Antibody variants against a Streptomyces PqqD family protein

The starting design is an antibody Fv that sits against a PqqD family protein from Streptomyces, mainly through the loops of its heavy chain (HC), with a small contact from its light chain (LC).

Target sequence: MPLLQLTERTAFDPADGAGILLGGSQGDYFELNPVATLMLQAALRYDTAEEAVSHLRERIDASEDTLREGLADLTAQLAEKRLAEPGRTPTSSS

Starting design: VH: QVQLVQSGAEVKKPGASVKVSCKAFGYDFSDYAIHWVRQAPGQGLEWVGWIDPGTGITKYAQKFQGRVTMTRDTSISTAYMELSRLRSDDTAVYYCARDLDPSIIIGMAVWGQGTMVTVSS VL: DIQMTQSPSSVSASVGDRVTIACRASQDIKNMLNWYQQRPGKAPQLLIYAADNLLSGVPSRFSGSGSGTDFTLTINSLQPEDFATYYCQQYRGLPWTFGGGTKLEIK

The predicted pose of the binder on its target:
């Protein structure tokens, strides 16, 4: 089970690096910065923060602590907007 | 406190290049897009582009494509904008600005003090 | 490019007045509009994002409204520090573009 799952009415397109999220109750549009795009892709693919951060370290010029914190912050922001839900693992982000 | 500090004023001749720096303090530099915006004397604001410091990915206004290069050095939390083949109408104050949000590209919440670039013969 | 047209280009008002500033986009930008304030000799400051969201620390006398193509910034009970130039800016499409500005002057 991945760290995040998109909600039913949410679509994600990673585009050419600055990805697009469409969804929520109003059909809202969000352009993600490239770091957040990579983080969301990893969160949708990997089961643990450790795996996701290991993948991201090779692609993002940031410290491991920055990546862990950014991943947790992204998760919380998307949950607040009802665009994604955490997976059922206790060690998932936030 | 979150702060952006820019390099000092520059005077250049037409045809030269200028490189403006923008040093970030008080936040995780890799998490937020850095925008560059210019303002000619007595004029409005013009968006030049943004850079994503974590990946180095950039977007430029088409008007500047081919003359502007945005880079960064994450080890010193510094973004750079280089504008080449300068013309007199490039005379402006150049601002760097951090995006409001660490994930979504929304708007320019934290601004540097500005760098005056004067292009004259 | 999405053109942003502000009106009026300038307005004179007194401390305590209510002022409205209009911004119109050349095409539908949904709610993807920001408002900035620029005092003379200073960098711009973000006041409002996404049409009507007041940035933390911005006085409550500022408010924004609108969607689609027509947007308004309202300043209630003007204070001396509010005399500045105001810019709208769209972030729906690249390049990001600003309105021409509205200069608010003391009467």
């Amino acid at each position: 089970m991945p760290l995040l799952q998109l909600t039913e009415r949410t679509a994600f397109d990673p585009a050419d690096g600055a990805g697009i999220l469409l969804g929520g109750s109003q059909g809202d549009y969000f352009e993600l910065n490239p770091v957040a795009t990579l983080m969301l892709q990893a969160a949708l693919r990997y089961d643990t923060a450790e795996e996701a951060v290991s993948h991201l370290r090779e692609r993002i010029d940031a410290s491991e602590d920055t990546l862990r914190e950014g991943l947790a912050d992204l998760t919380a922001q998307l949950a607040e907007k009802r665009l994604a839900e955490p997976g059922r693992t206790p060690t998932s982000s936030s | 406190q979150v702060q952006l500090v820019q390099s000092g004023a520059e005077v250049k001749k037409p045809g030269a290049s200028v490189k403006v720096s923008c040093k970030a303090f008080g936040y995780d530099f890799s998490d937020y897009a850095i925008h560059w915006v210019r303002q000619a004397p007595g004029q409005g604001l013009e968006w030049v582009g943004w850079i994503d410091p974590g990946t180095g990915i950039t977007k430029y206004a088409q008007k500047f494509q081919g003359r502007v290069t945005m880079t960064r050095d994450t080890s010193i939390s510094t973004a750079y904008m280089e504008l080449s083949r300068l013309r007199s109408d490039d005379t402006a104050v150049y601002y760097c600005a951090r995006d409001l949000d660490p994930s979504i590209i929304i708007g320019m919440a934290v601004w540097g003090q500005g760098t005056m670039v004067t292009v004259s013969s | 490019d999405i053109q942003m047209t502000q009106s009026p280009s300038s307005v004179s008002a007194s401390v305590g007045d209510r002022v409205t500033i209009a911004c119109r986009a050349s095409q539908d930008i949904k709610n993807m509009l920001n408002w900035y304030q620029q005092r003379p000799g200073k960098a711009p400051q973000l006041l409002i994002y996404a049409a009507d969201n007041l940035l933390s620390g911005v006085p409550s006398r500022f408010s924004g409204s609108g969607s689609g193509t027509d947007f308004t910034l309202t300043i209630n009970s003007l204070q001396p520090e509010d005399f500045a130039t105001y810019y709208c800016q769209q972030y729906r499409g690249l390049p990001w573009t600003f309105g021409g500005g509205t200069k608010l002057e003391i009467k």

CDR-H3 runs alongside target E31 to N33, CDR-H2 gathers around target P34, and CDR-H1 reaches toward target D61 and T66. Binder residues carry HC or LC and are numbered sequentially along each chain. All structures and effects on binding are computed from a model's assessment of the interface, and none is measured. Each variant is compared with the parent sequence, meaning the best design so far.

HC I104 in CDR-H3 rests against target F30 and K81. If HC I104N were made, would binding suffer?

Yes, predicted binding suffers greatly, and the parent sequence stays. The model cannot place the variant reliably, so there are no new contacts to read. A polar amide probably substitutes poorly for a hydrocarbon beside a phenyl ring.

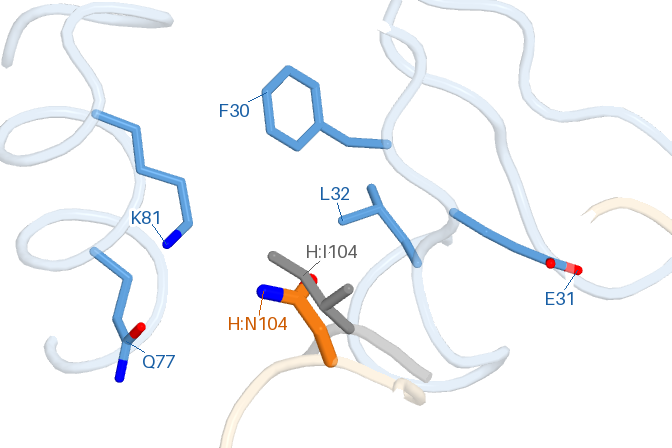
HC I104N near target F30 and K81, with the old side chain gray, the new one orange and target residues blue. Here and below, any dashes link polar atoms that lie close in one sampled model; a bond that most other predictions lack is treated as absent in the text.

LC L94 in CDR-L3 has no consistent contact with the target. Before LC L94Y goes on an order sheet, does it hurt binding?

No, it is predicted to help greatly, and it joins the parent sequence. The tyrosine lies against target E31 and hydrogen bonds to it. Its longer reach and hydroxyl group likely engage a polar partner that leucine cannot use.

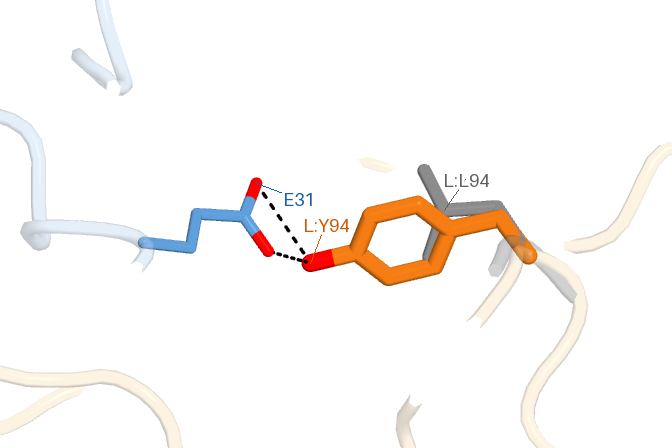
LC L94Y beside target E31.

HC G54 in CDR-H2 makes a backbone-to-backbone hydrogen bond with target D61. Is HC G54K a gain or a loss for binding?

It is a large predicted loss and is set aside. No dependable bound arrangement emerges. Glycine allows close approach and unusual backbone angles, and lysine may deny the loop either.

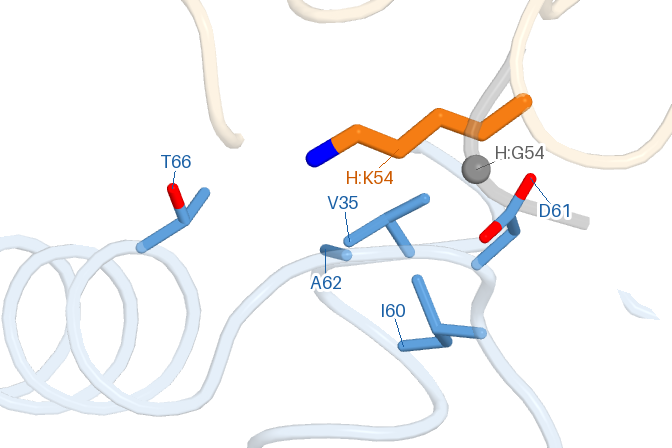
HC G54K near target I60, D61 and A62.

HC D101 in CDR-H3 hydrogen bonds to target Q77. How does HC D101I compare with the parent sequence in affinity?

Its predicted affinity falls short, so aspartate stays. Isoleucine only grazes target Q77 and has no side-chain group to bond with it. HC P102 also loses its backbone hydrogen bond to target N33, and HC I104 leaves target F30 and K81, suggesting that the replacement unsettles the loop.

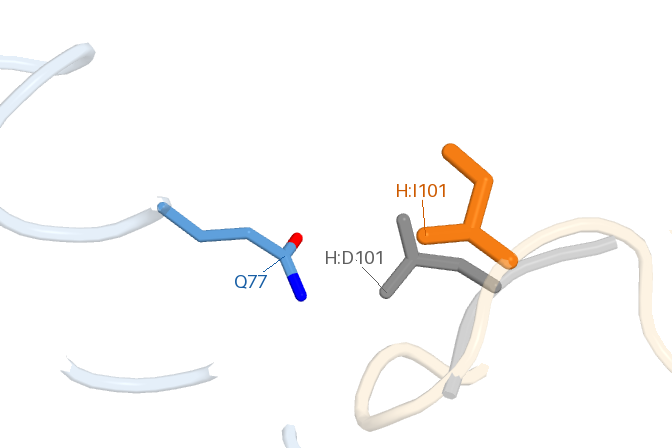
HC D101I beside target Q77.

HC D52 in CDR-H2 touches target P34 and hydrogen bonds to the backbone of target V35. Would binding suffer with HC D52E?

Yes, modelled binding suffers badly, and the replacement is dropped. Glutamate keeps the hydrogen bond and touches target N33, P34 and V35, while HC I104 trades target K81 for E31. These contacts do not readily explain so large a loss, though the extra methylene may push the partners out of register.

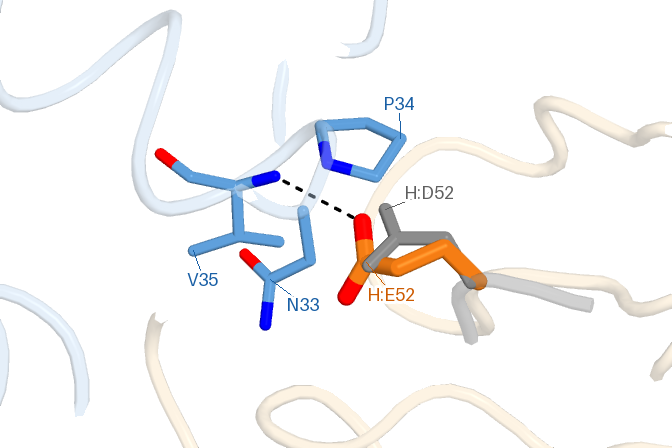
HC D52E with target N33, P34 and V35.

HC I105 in CDR-H3 pairs its backbone with that of target E31 and nestles against target E31, L32 and N33. Does HC I105Y hurt binding?

Yes, severely in the prediction, so isoleucine remains. The model finds no trustworthy placement for this variant. The long, rigid tyrosine may not fit where the two backbones come together.

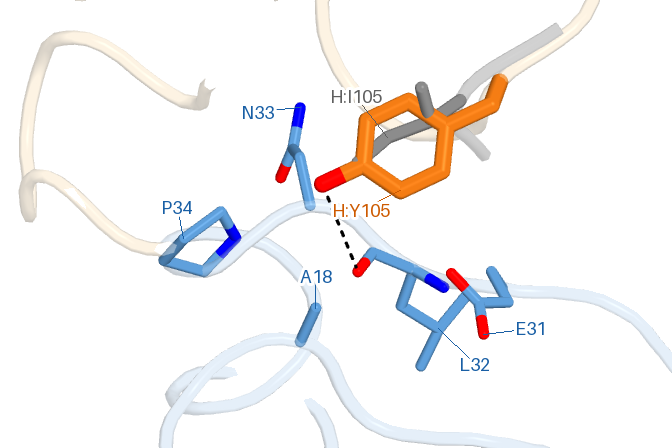
HC I105Y near target E31, L32 and N33.

HC D31 in CDR-H1 hydrogen bonds through its backbone to target N33. Would you call HC D31F a gain or a loss?

It is a predicted gain and is carried forward. The backbone bond survives, and the ring adds contacts with target V35, T66, L67 and G70, although HC I104 loses touch with target K81. Phenylalanine probably covers a largely nonpolar helical surface that aspartate leaves unused.

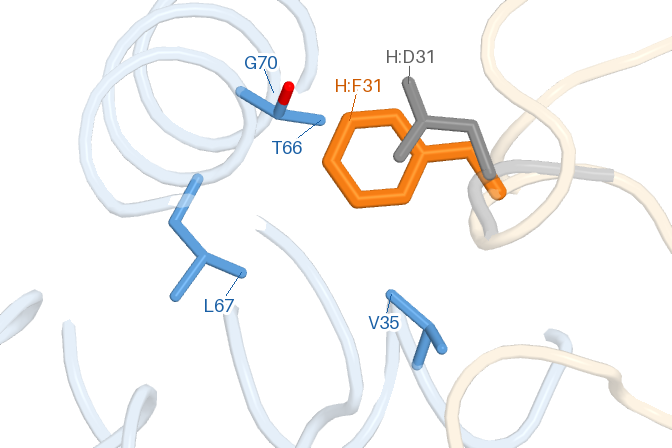
HC D31F with target V35, T66, L67 and G70.

HC I105 lies along target E31 to N33, with its backbone bonded to that of target E31. How does the affinity of HC I105E compare with that of the parent sequence?

Computed affinity falls far short, and the variant is discarded. Its position on the target is uncertain. Burying a carboxylate near target E31 is likely costly, and together with the tyrosine result this suggests a need for both compact shape and nonpolar character.

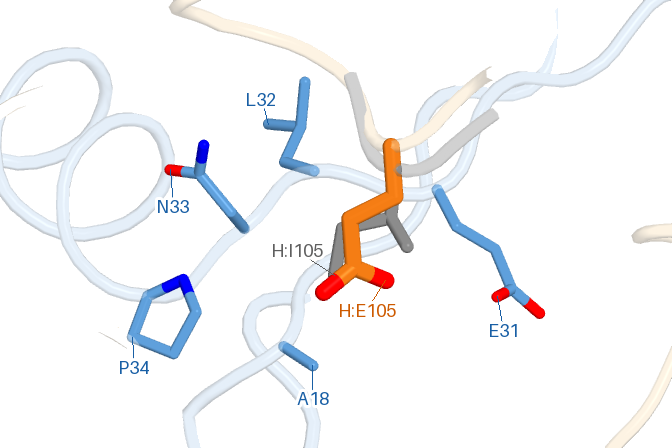
HC I105E near target E31, L32 and N33.

LC R92 in CDR-L3 just brushes target Y29. If LC R92V were made, would binding suffer?

No, it is expected to hold steady, and the parent sequence is unchanged. Valine makes no lasting target contact, while a hydrogen bond from HC D101 to target Q77 shows up again. The arginine seems to contribute little at this edge.

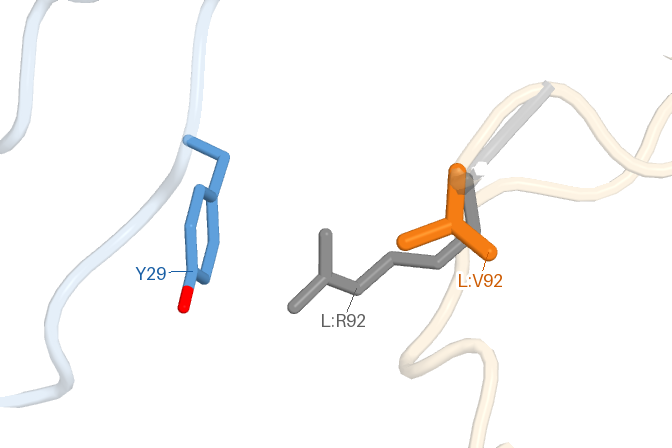
LC R92V beside target Y29.

LC K30 in CDR-L1 has only a glancing contact with target Y29. Is there any harm to binding in LC K30I?

No, the prediction is essentially neutral, and lysine is retained. Isoleucine has no persistent partner on the target, and HC D28 slips off target T66. Neither lost contact appears to bear much weight.

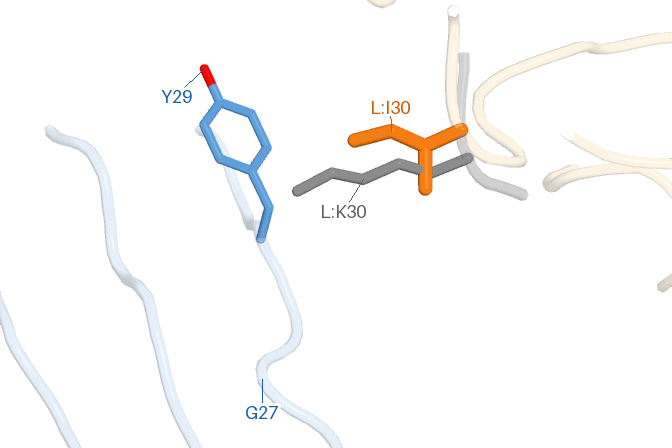
LC K30I near target G27 and Y29.

HC I104 now leans on target F30 alone. Does HC I104H amount to a gain or a loss?

It is a large computed loss, so isoleucine stays. Histidine touches target F30 and L32, and HC F31 reaches target M39, but HC D52 loses its hydrogen bond to the backbone of target V35. As with asparagine, a more polar side chain seems ill suited here, even when it touches more of the target.

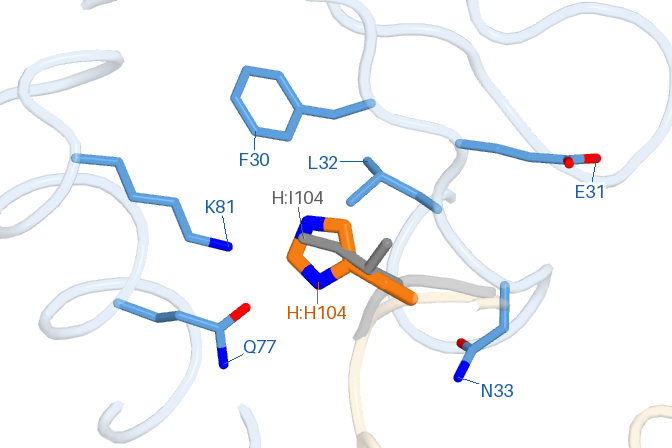
HC I104H with target F30, L32 and K81.

HC D28 in CDR-H1 sits against target T66, close to the like charge of target E69. How does HC D28H measure up to the parent sequence?

It matches closely in predicted affinity and is not adopted. Histidine keeps the contact with target T66 and hydrogen bonds to target E69. The chemistry looks more favorable, but water may screen the original repulsion and compete with the new bond.

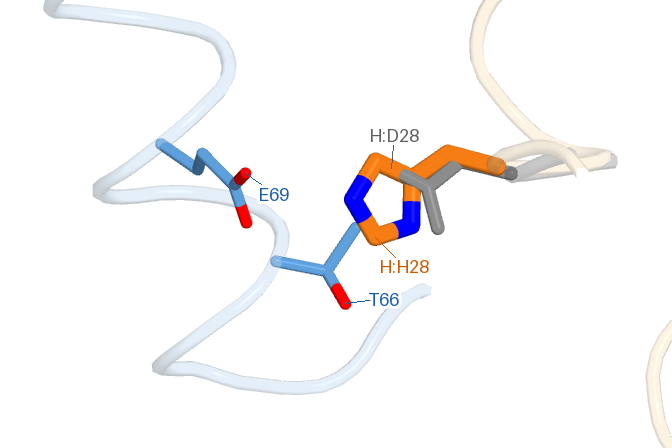
HC D28H with target T66 and E69.

HC S30 in CDR-H1 hydrogen bonds to the backbone of target D61. Would HC S30R weaken binding?

Yes, predicted binding weakens, and serine is kept. Arginine preserves the bond and touches target A62. Elsewhere, HC D28 moves away from target T66 and E69, HC F31 exchanges target L67 for M39, and HC S103 bonds to target Q77. The bulkier residue may force CDR-H1 into a less comfortable position.

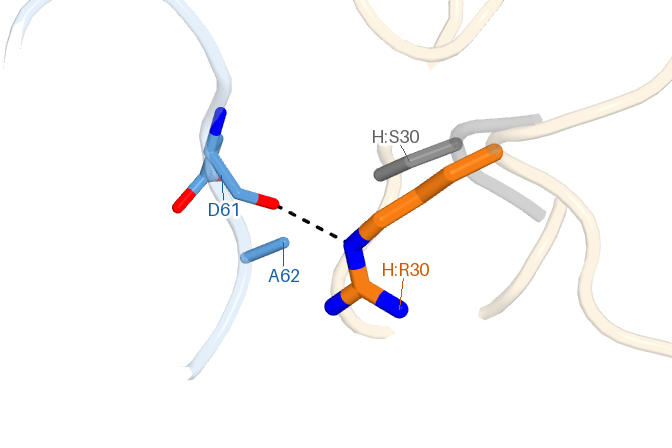
HC S30R with target D61 and A62.

HC S103 in CDR-H3 shares a backbone-to-backbone hydrogen bond with target N33. Before HC S103F is ordered, should we expect it to hurt binding?

No, it helps in the model and enters the parent sequence. The backbone bond holds while the ring settles among target A36, M39, G70, D73 and L74. HC D52 gains contact with target V35 and HC I104 regains target K81, while HC D28 loses target T66 and HC F31 loses target L67. Filling a mostly hydrophobic space between helices is the likely benefit.

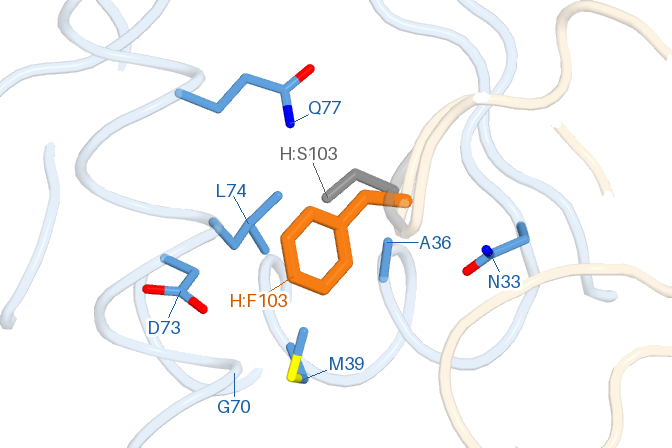
HC S103F with target A36, M39, G70, D73 and L74.

HC A33 in CDR-H1 scarcely reaches target N33. Is HC A33Y a gain or a loss for binding?

It is a predicted loss, and alanine remains. Tyrosine presses against target N33 and P34, but HC W50 loses target A18, the backbone bond of HC P102 switches from target N33 to Q77, and target L32 meets HC I104 in place of HC I105. The ring seems to win its contacts by displacing its neighbors.

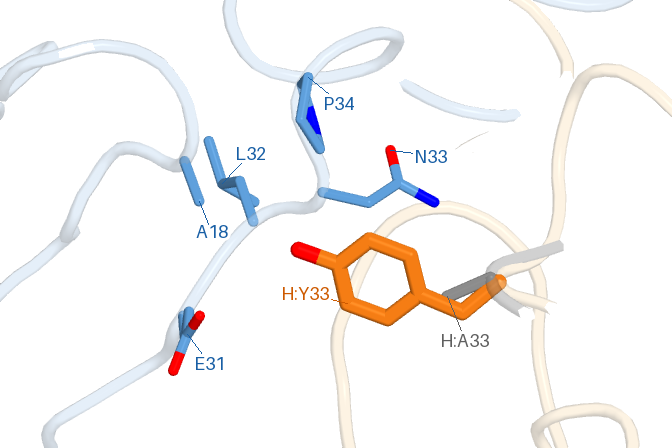
HC A33Y near target A18, L32, N33 and P34.

HC F103 lies among target A36, M39, G70, D73 and L74, its backbone bonded to target N33. How does HC F103K compare with the parent sequence?

It falls short in modelled affinity, so phenylalanine stays. Lysine keeps the backbone bond and touches target A36, L74 and Q77, forming a salt bridge with target D73 and a hydrogen bond to target Q77. It gives up target M39 and G70, however, while HC D52 packs less against target V35 and HC I104 leaves target K81. The polar bonds apparently do not repay the loss of the buried ring.

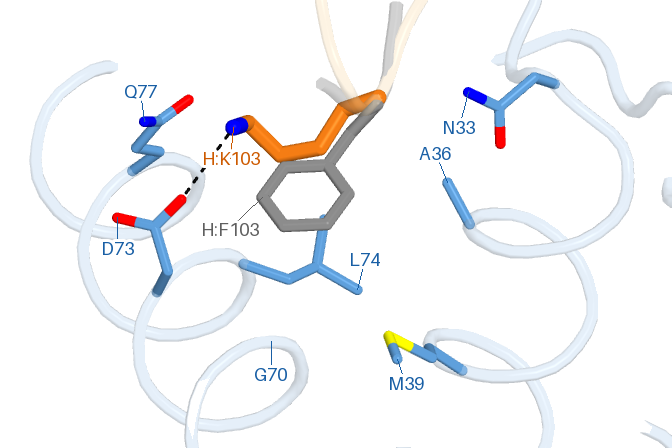
HC F103K with target A36, D73, L74 and Q77.

LC R92 makes only faint contact with target Y29. If LC R92L were made, would binding suffer?

No, predicted binding holds steady, and the parent sequence stands. Leucine skims target Y29 much as arginine does. Taken with valine, this suggests a position that has little influence on the interface.

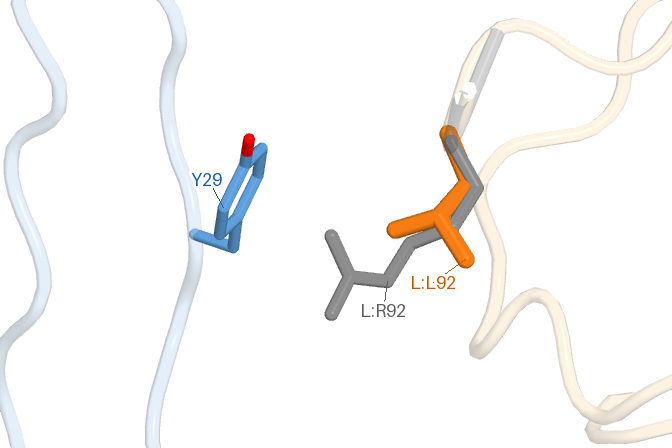
LC R92L beside target Y29.

The best design overall combines HC D31F/S103F with LC L94Y. It is predicted to bind far better than the starting design, and its interface is modelled with confidence.

Final design: VH: QVQLVQSGAEVKKPGASVKVSCKAFGYDFSFYAIHWVRQAPGQGLEWVGWIDPGTGITKYAQKFQGRVTMTRDTSISTAYMELSRLRSDDTAVYYCARDLDPFIIIGMAVWGQGTMVTVSS VL: DIQMTQSPSSVSASVGDRVTIACRASQDIKNMLNWYQQRPGKAPQLLIYAADNLLSGVPSRFSGSGSGTDFTLTINSLQPEDFATYYCQQYRGYPWTFGGGTKLEIK

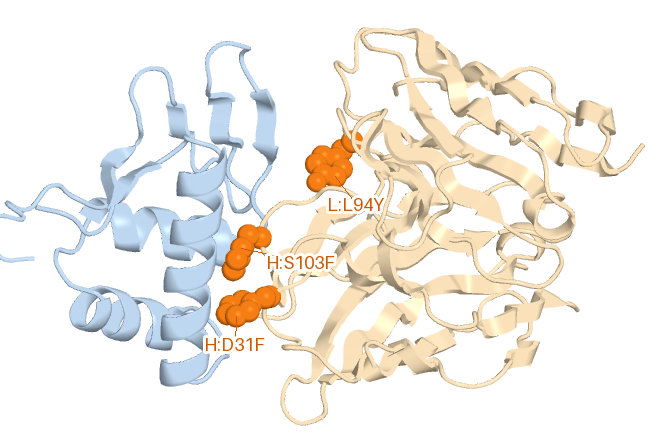
The whole final complex, with the target pale blue, the binder pale orange and side chains that differ from the start as orange spheres.

The predictions favor a binder that holds target E31 to V35 through hydrogen bonds involving the backbone and surrounds them with well-fitted side chains. Phenylalanines at HC 31 and HC 103 cover the neighboring helical surface while preserving their backbone bonds, and tyrosine at LC 94 supplies a hydrogen bond to target E31. Isoleucine is preferred over the alternatives tried at HC 104 and HC 105, as is aspartate at HC 52 and HC 101. Small residues suit the close approaches: serine at HC 30, alanine at HC 33 and glycine at HC 54.

The replacements tried at HC 28, LC 30 and LC 92 make little predicted difference. The predictions disfavor polar or charged groups at the hydrophobic positions of CDR-H3, a longer acid at HC 52, and added bulk at the small positions facing target N33 and D61, even when such changes bring new contacts.